# Side chains at the interface of a DUF721 minibinder

A phenylalanine on a strand of the target, a DUF721 domain-containing protein, marked a binding site where nonpolar side chains lay beside arginine-bearing loops. An 80-residue minibinder met this surface with its first and third helices. All structures and binding effects described here, however plausible, were computed and not measured.

Target sequence: MIATAWNNGKHNPSGAGYGLKLAPADRDAYFSKRWKSIILELPYRGHWVKVEINVAKKSFWDSRCRELINKDIGRWLIATRLAPWSKGRPPRIEIEPLGGRRFGVLGFAAR

Starting binder: SSEAKRRFWERKLAKSQKMKASLKKQVAVTRKQVNGLGPAAAKSGSPEYRAKKQELTKLESDYSMTVLFIAIYKGMIAAQ

Co-folded model of the target and the binder:
């Protein structure tokens, strides 16, 4: 699935206010309302960084939001220089289901 | 397995290197087109200049992100 990097507009250097926004179809197809959290695995300097993300939030299931939000996603975006980005040009991130509640970032989608 | 993981990242790297080369050419062509509109168009901000400049900025952003992901893929390959 393709997620769009998201920011609340502040580009906080702490990583706060960053996330990955999903299409509605991908949220519905790959996530369960019965889940409390998922594990997102981020590639960094030859290692997988595992980030636990709350998906029980009302905002994740809201039609507008659909955002995987965690400060460690923001830290990863900054550390890899994918953030901050120019307004209107967020990175498009390729996410693969790894089985169960596990997901991996495996690349990006260029246009 | 480590071999399967390495091949996966090598495929990602190969695709991204091809994309980088394509974007480099497109950036070069589009930059020449922007420059060819001349300083008067740049100063006035004509519709043609603005459209071409926006195209160039988008291509430059895509190129930069491709380079960043290439670095990520190389790191993952080296760790296998």
């Amino acid at each position: 699935m393709i997620a769009t990097a998201w920011n609340n507009g502040k580009h906080n250097p702490s990583g706060a206010g960053y996330g990955l926004k999903l299409a509605p179809a991908d949220r519905d197809a790959y996530f369960s309302k019965r889940w409390k959290s998922i594990i997102l695995e981020l590639p960094y300097r030859g290692h997988w960084v595992k980030v636990e993300i709350n998906v029980a939030k009302k905002s994740f299931w809201d039609s507008r939001c659909r955002e995987l939000i965690n400060k460690d996603i923001g830290r990863w975006l900054i550390a890899t220089r994918l953030a901050p980005w120019s307004k209107g040009r967020p990175p498009r991130i390729e996410i693969e289901p790894l089985g169960g509640r596990r997901f991996g970032v495996l690349g990006f989608a260029a246009r | 397995s480590s071999e399967a993981k390495r091949r996966f990242w090598e495929r990602k790297l190969a695709k991204s290197q091809k994309m980088k080369a394509s974007l480099k050419k497109q950036v070069a062509v589009t930059r020449k087109q922007v420059n060819g509109l001349g300083p008067a168009a740049a100063k006035s901000g004509s519709p043609e200049y603005r459209a071409k400049k926006q195209e160039l900025t988008k291509l430059e952003s895509d190129y930069s992100m491709t380079v960043l992901f290439i670095a990520i893929y190389k790191g993952m390959i080296a760790a296998q």

Each variant was compared with the baseline, meaning the best design up to that point. Changed residues always belong to the binder, and the partners they touched to the target.

## 1. Trp9→His + Met76→Ile

Trp9 in helix 1 lay against the target's Trp48 and Leu106, while Met76 in helix 3 touched Pro43, Gly46 and Trp48. The pair of changes was predicted to diminish binding greatly. No reliable pose emerged, but a smaller polar ring and a branched side chain may both have covered Trp48 poorly.

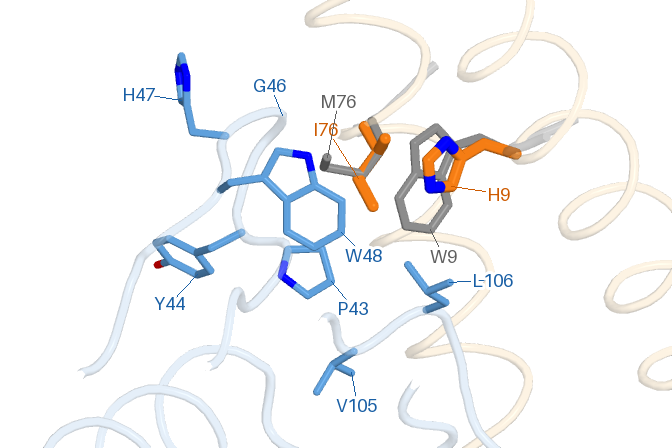
Trp9→His and Met76→Ile near target Pro43, Trp48 and Leu106, with old side chains gray, new ones orange and target residues blue. The close-ups each come from a single predicted structure, whose polar contacts are dashed; some don't hold up in repeat predictions, and the text doesn't count them.

## 2. Ile72→Pro

Ile72, in helix 3, rested on the target's Pro43 and Thr80. Proline diminished predicted binding and left the pose uncertain. Lacking a backbone NH, it probably disturbed the helix.

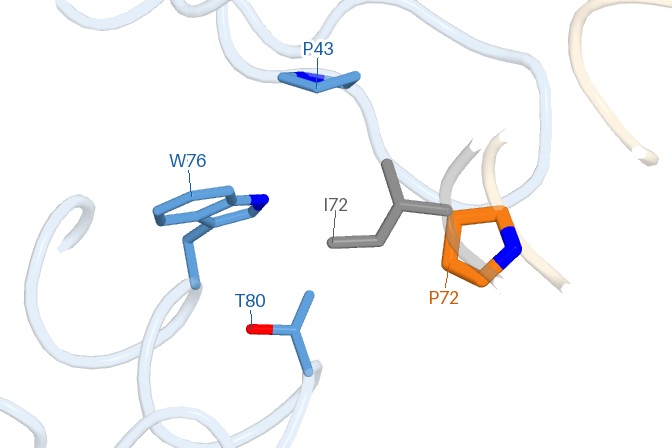
Ile72→Pro beside target Pro43, Trp76 and Thr80.

## 3. Met76→Gln

This change isolated Met76, the partner of target Pro43, Gly46 and Trp48. Binding was predicted to diminish. The new contacts were unresolved, but glutamine has a similar length, suggesting that its polarity was the drawback.

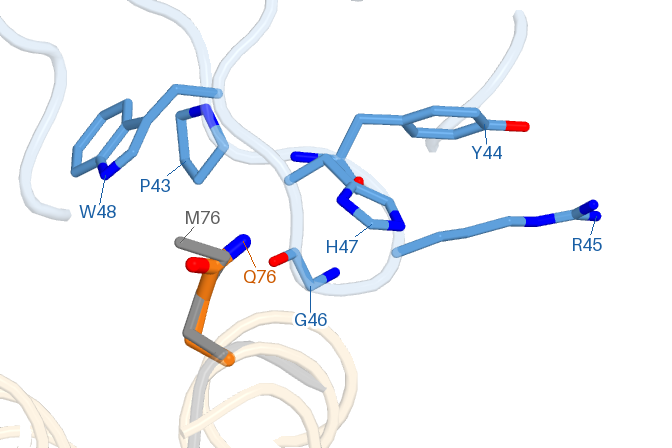
Met76→Gln with target Pro43, Gly46 and Trp48.

## 4. Thr66→Phe

Thr66 in helix 3 touched the target's Phe108. Placing a ring here diminished computed binding. The complex could not be modelled confidently; there may have been too little room for two rings to stack.

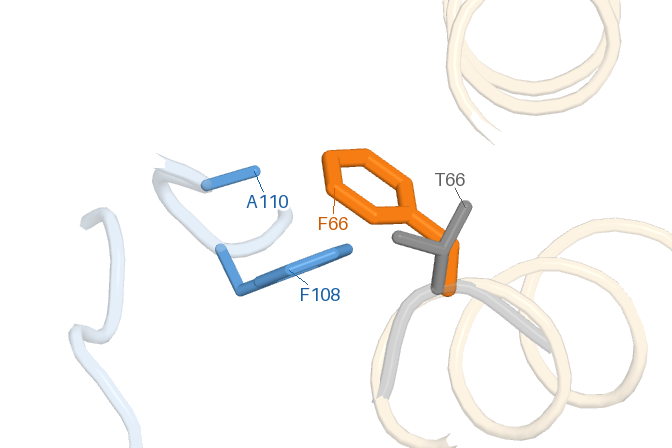
Thr66→Phe near target Phe108 and Ala110.

## 5. Phe69→Leu + Tyr73→Leu

From helix 3, Phe69 reached the target's Leu82, Ile93, Gly107 and Phe108, and Tyr73 covered Gly107. The two leucines were predicted to diminish binding, with no dependable pose. Glycine leaves a strand's backbone exposed, and flat rings plausibly covered it better.

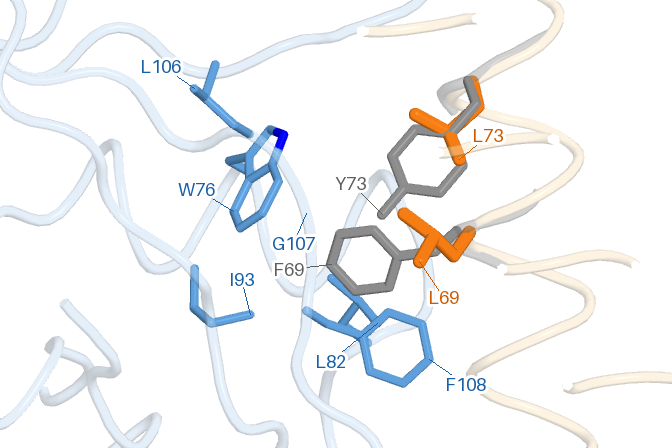
Phe69→Leu and Tyr73→Leu facing target Leu82, Ile93, Gly107 and Phe108.

## 6. Phe8→Ile + Leu68→Phe

Phe8 in helix 1 contacted the target's Leu106, and Leu68 in helix 3 met Arg81 and Leu82. Predicted binding was essentially unchanged, so the baseline stayed. The binder sat differently, however: Ile8 had no consistent partner, and Phe68 lay against target Pro43, Gly46, His47 and Trp48. Similar outcomes can conceal different interfaces.

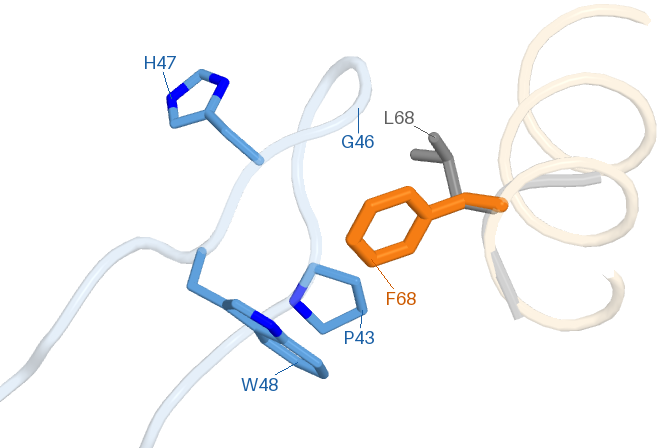
Leu68→Phe with target Pro43, Gly46, His47 and Trp48.

## 7. Ser61→Gln + Phe69→Leu

Ser61 in helix 3 only grazed the target's Arg89, whereas Phe69 occupied the patch around Leu82 and Phe108. This variant diminished predicted binding, and its placement was unclear. A second loss involving Leu69 pointed toward a need for the ring, though neither variant isolated it.

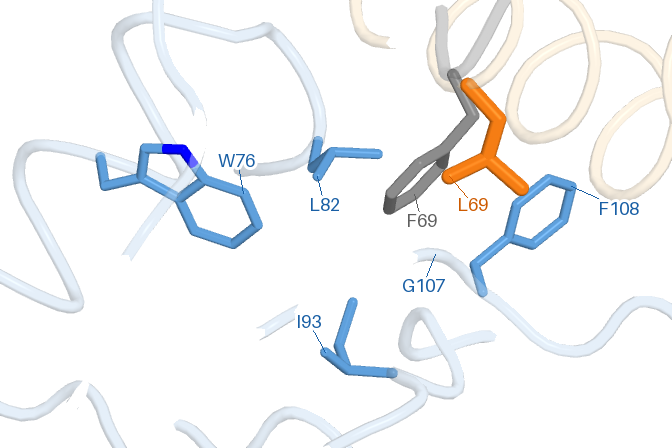
Phe69→Leu among target Leu82, Ile93 and Phe108.

## 8. Asp62→Trp + Met76→Leu

Asp62 in helix 3 brushed the target's Arg111, and Met76 lay by Pro43, Gly46 and Trp48. The prediction was for diminished binding, without a settled pose. Losing an acid near arginines could have been responsible, as could losing methionine's flexible reach.

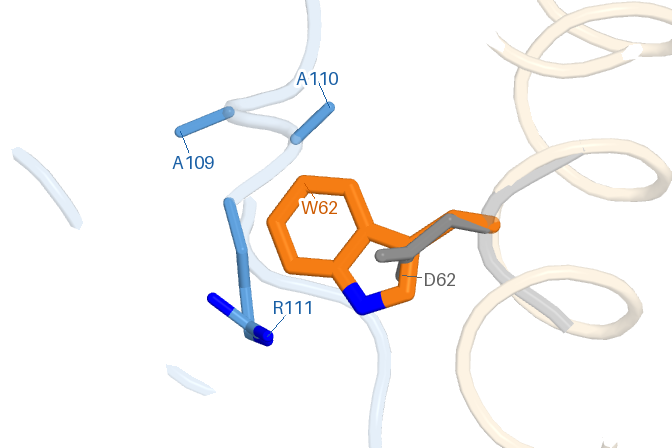
Asp62→Trp beside target Ala109, Ala110 and Arg111.

## 9. Trp9→Tyr

Trp9, which covered the target's Trp48 and Leu106, was now changed alone. Tyrosine was predicted to diminish binding. Its contacts could not be established, but aromatic character alone seemed insufficient, perhaps because spanning both partners took the broader indole.

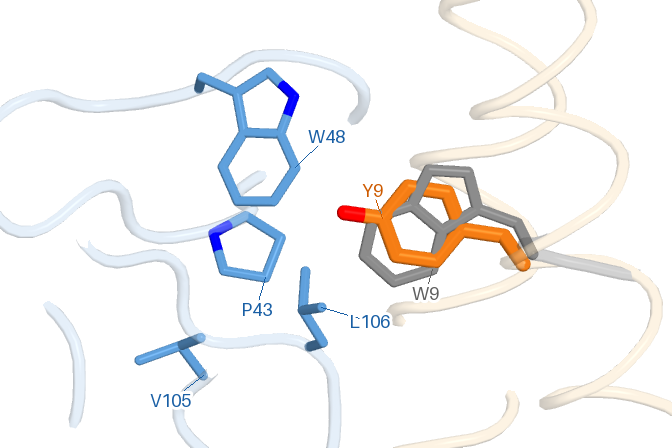
Trp9→Tyr near target Trp48 and Leu106.

## 10. Met65→Trp + Gly75→Leu

In helix 3, Met65 leaned on the target's Pro91, and Gly75 skimmed Gly46. Enlarging both sharply diminished computed binding. No trustworthy arrangement was found, and crowding against either target loop was a possible cause.

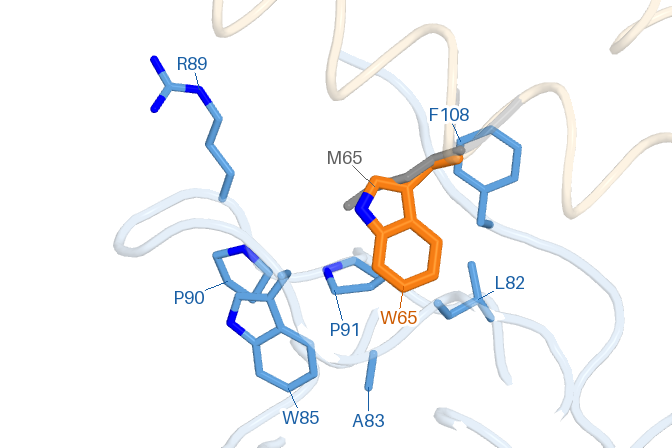
Met65→Trp with target Leu82, Arg89, Pro91 and Phe108.

## 11. Lys12→Leu + Met19→Leu

In helix 1, Lys12 formed a salt bridge with the target's Glu94 and lay along Leu106, while Met19 touched Ala110. Together the changes were predicted to boost binding, and both entered the baseline.

Leu12 made only glancing contact with target Leu106, as did Leu19 with Phe108. Elsewhere, the binder's Asp62 met Ala110, and its Tyr73 moved from Gly107 to Leu106, hydrogen-bonding to that backbone. The benefit may have come from this resettling, since the leucines' own contacts explained little.

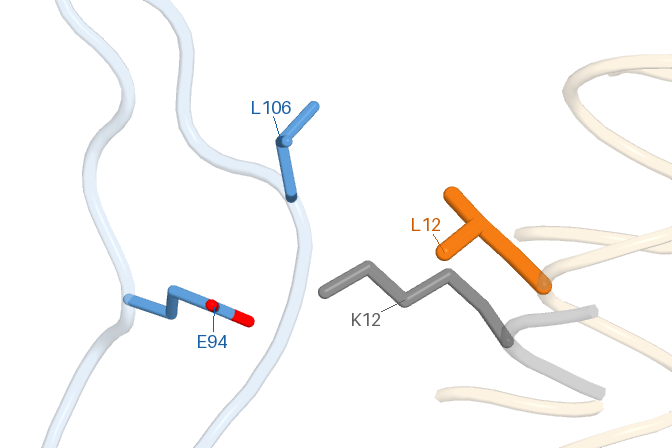
Lys12→Leu beside target Glu94 and Leu106.

## 12. Thr66→Met + Tyr73→Leu

Thr66 adjoined the target's Phe108, and Tyr73 now bonded to the backbone of Leu106. Predicted binding diminished steeply, leaving no clear pose. Leucine cannot supply that hydrogen bond, and methionine may have been too large for position 66.

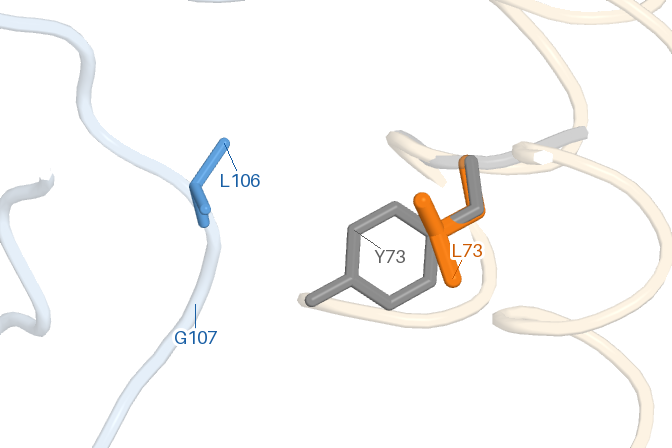
Tyr73→Leu near target Leu106 and Gly107.

## 13. Met65→Glu + Phe69→Ser

In this baseline, Met65 touched the target's Leu82, Pro91 and Phe108, and Phe69 touched Leu82, Gly107 and Phe108. Replacing both was predicted to diminish binding severely. Although the geometry was uncertain, removing a ring and adding a charge probably suited this nonpolar patch poorly.

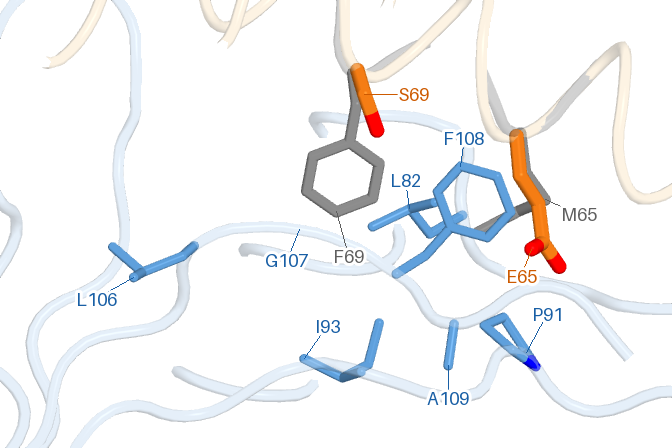
Met65→Glu and Phe69→Ser around target Leu82, Pro91 and Phe108.

## 14. Leu12→Tyr + Met65→Asp

Leu12 scarcely reached the target's Leu106, while Met65 sat among Leu82, Pro91 and Phe108. Computed binding was greatly diminished, and neither new residue could be placed reliably. Burying a short, charged aspartate was a plausible cost, though the tyrosine may have contributed.

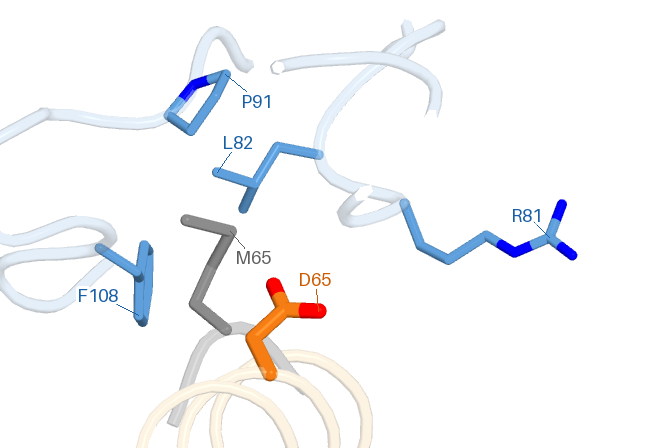
Met65→Asp with target Leu82, Pro91 and Phe108.

## 15. Ile72→Trp + Gly75→Glu

Ile72 contacted the target's Pro43 and Thr80, with Gly75 just reaching Gly46. These changes were predicted to diminish binding markedly. No convincing complex resulted, perhaps because the added bulk held helix 3 away from the surface.

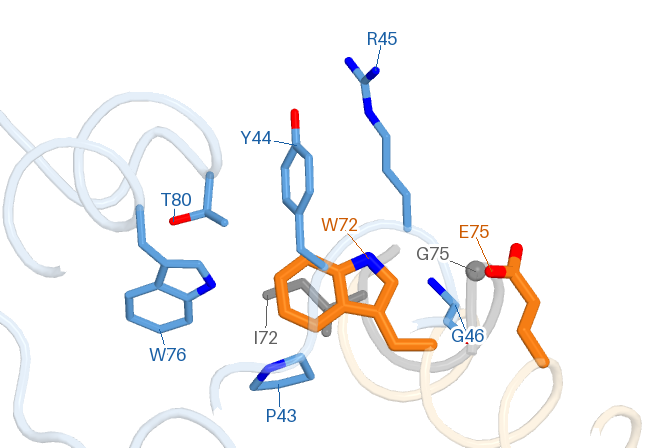
Ile72→Trp and Gly75→Glu near target Pro43, Gly46 and Thr80.

## 16. Ala4→Glu + Met76→Gln

Ala4 in helix 1 had no regular partner, while Met76 touched the target's Pro43, Gly46 and His47. The combination strongly diminished predicted binding and gave no firm pose. Gln76 probably carried a penalty again, but the larger loss could have reflected Glu4 or the different baseline.

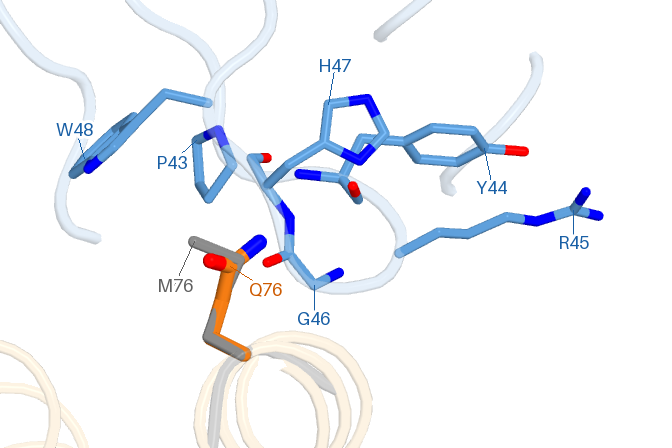
Met76→Gln beside target Pro43, Gly46 and His47.

## 17. Met65→Gln + Ile72→Phe

Met65 met the target's Leu82, Pro91 and Phe108, and Ile72 met Pro43 and Thr80. Binding was predicted to diminish by a wide margin, with the contacts unresolved. A ring may have overfilled position 72, although this variant alone could not separate the two changes.

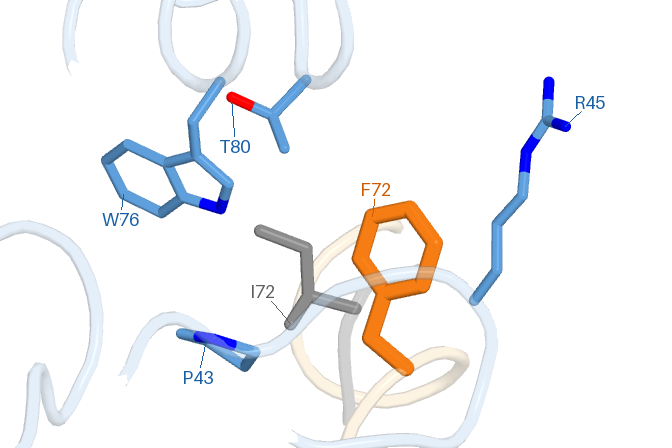
Ile72→Phe with target Pro43, Trp76 and Thr80.

## 18. Leu68→Ala

Leu68 lay against the target's Arg81 and Leu82. Trimming it boosted predicted binding, and the change was carried forward. Ala68 retained only Leu82, while the binder's Phe69 gained contact with target Val105. A small, helix-favoring residue may have let its neighbors seat better.

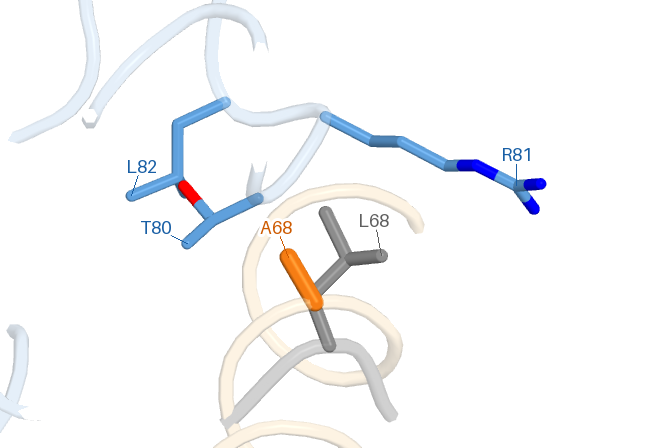
Leu68→Ala beside target Thr80, Arg81 and Leu82.

## 19. Leu12→Lys + Met65→Gln

Leu12 lightly touched the target's Leu106, and Met65 rested among Leu82, Pro91 and Phe108. This pair was predicted to boost binding, and both changes were kept.

The restored Lys12 regained its salt bridge to Glu94 and its fuller contact with Leu106. Gln65 kept methionine's three partners and added a hydrogen bond to the backbone of target Arg89. Elsewhere, the binder's Asp62 formed a salt bridge with Arg89, its Trp9 reached Pro43 and its Tyr73 covered Gly107. The binder's Lys58, Asp62 and Thr66 lost contact with Arg111, Ala110 and Phe108, respectively.

The added polar pairings probably helped, though neither change could be credited alone. Glutamine's fit here also made Phe72 the likelier problem in variant 17.

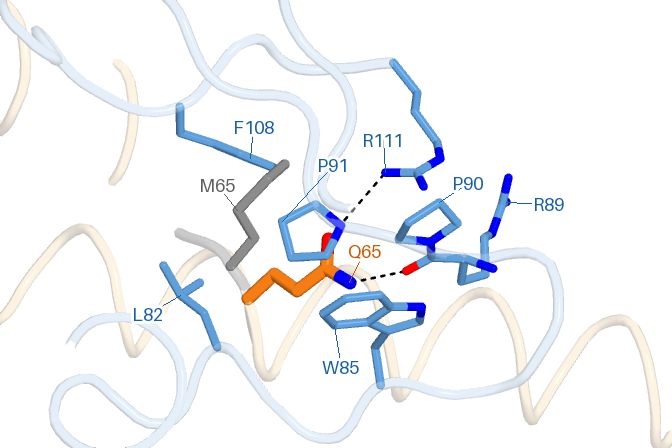
Met65→Gln among target Leu82, Arg89, Pro91 and Phe108.

## What this target wants from a binder

The best design overall was variant 19: SSEAKRRFWERKLAKSQKLKASLKKQVAVTRKQVNGLGPAAAKSGSPEYRAKKQELTKLESDYSQTVAFIAIYKGMIAAQ

It differed from the start by Met19→Leu + Met65→Gln + Leu68→Ala. Its interface was modelled with confidence, and its predicted binding was far better.

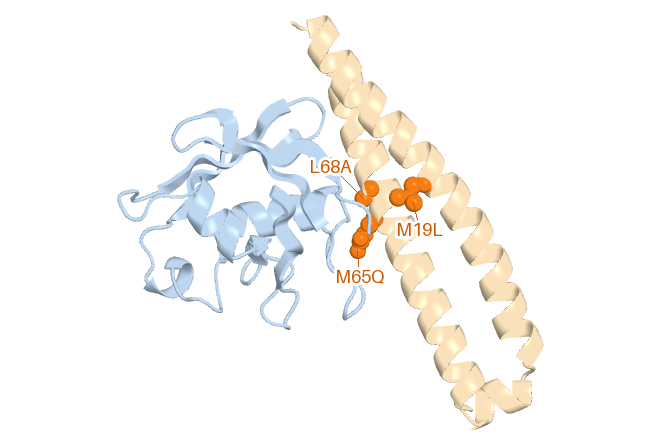
The whole final complex, with the target pale blue, the binder pale orange and side chains that differ from the start as orange spheres.

On helix 1, the predictions favored a broad tryptophan at position 9, spanning the target's Pro43, Trp48 and Leu106. Phe8 and Leu19 added nonpolar contacts with target Leu106 and Phe108. Lysine at 12 complemented target Glu94, although one improved variant did without it.

On helix 3, they favored aromatic rings at 69 and 73 over the target's Gly107 and Phe108, a preference inferred from paired changes. Isoleucine at 72 and flexible, nonpolar methionine at 76 suited the surface around target Pro43. Neutral glutamine at 65 and aspartate at 62 engaged the backbone and charge of target Arg89, while positions 66, 68 and 75 were small in the best design.

The predictions argued against proline at 72, a large ring at 66, a smaller ring at 9 and a polar amide at 76. Less directly, they disfavored acids or tryptophan at 65, extra bulk at 72 and 75, and removal of the rings at 69 and 73.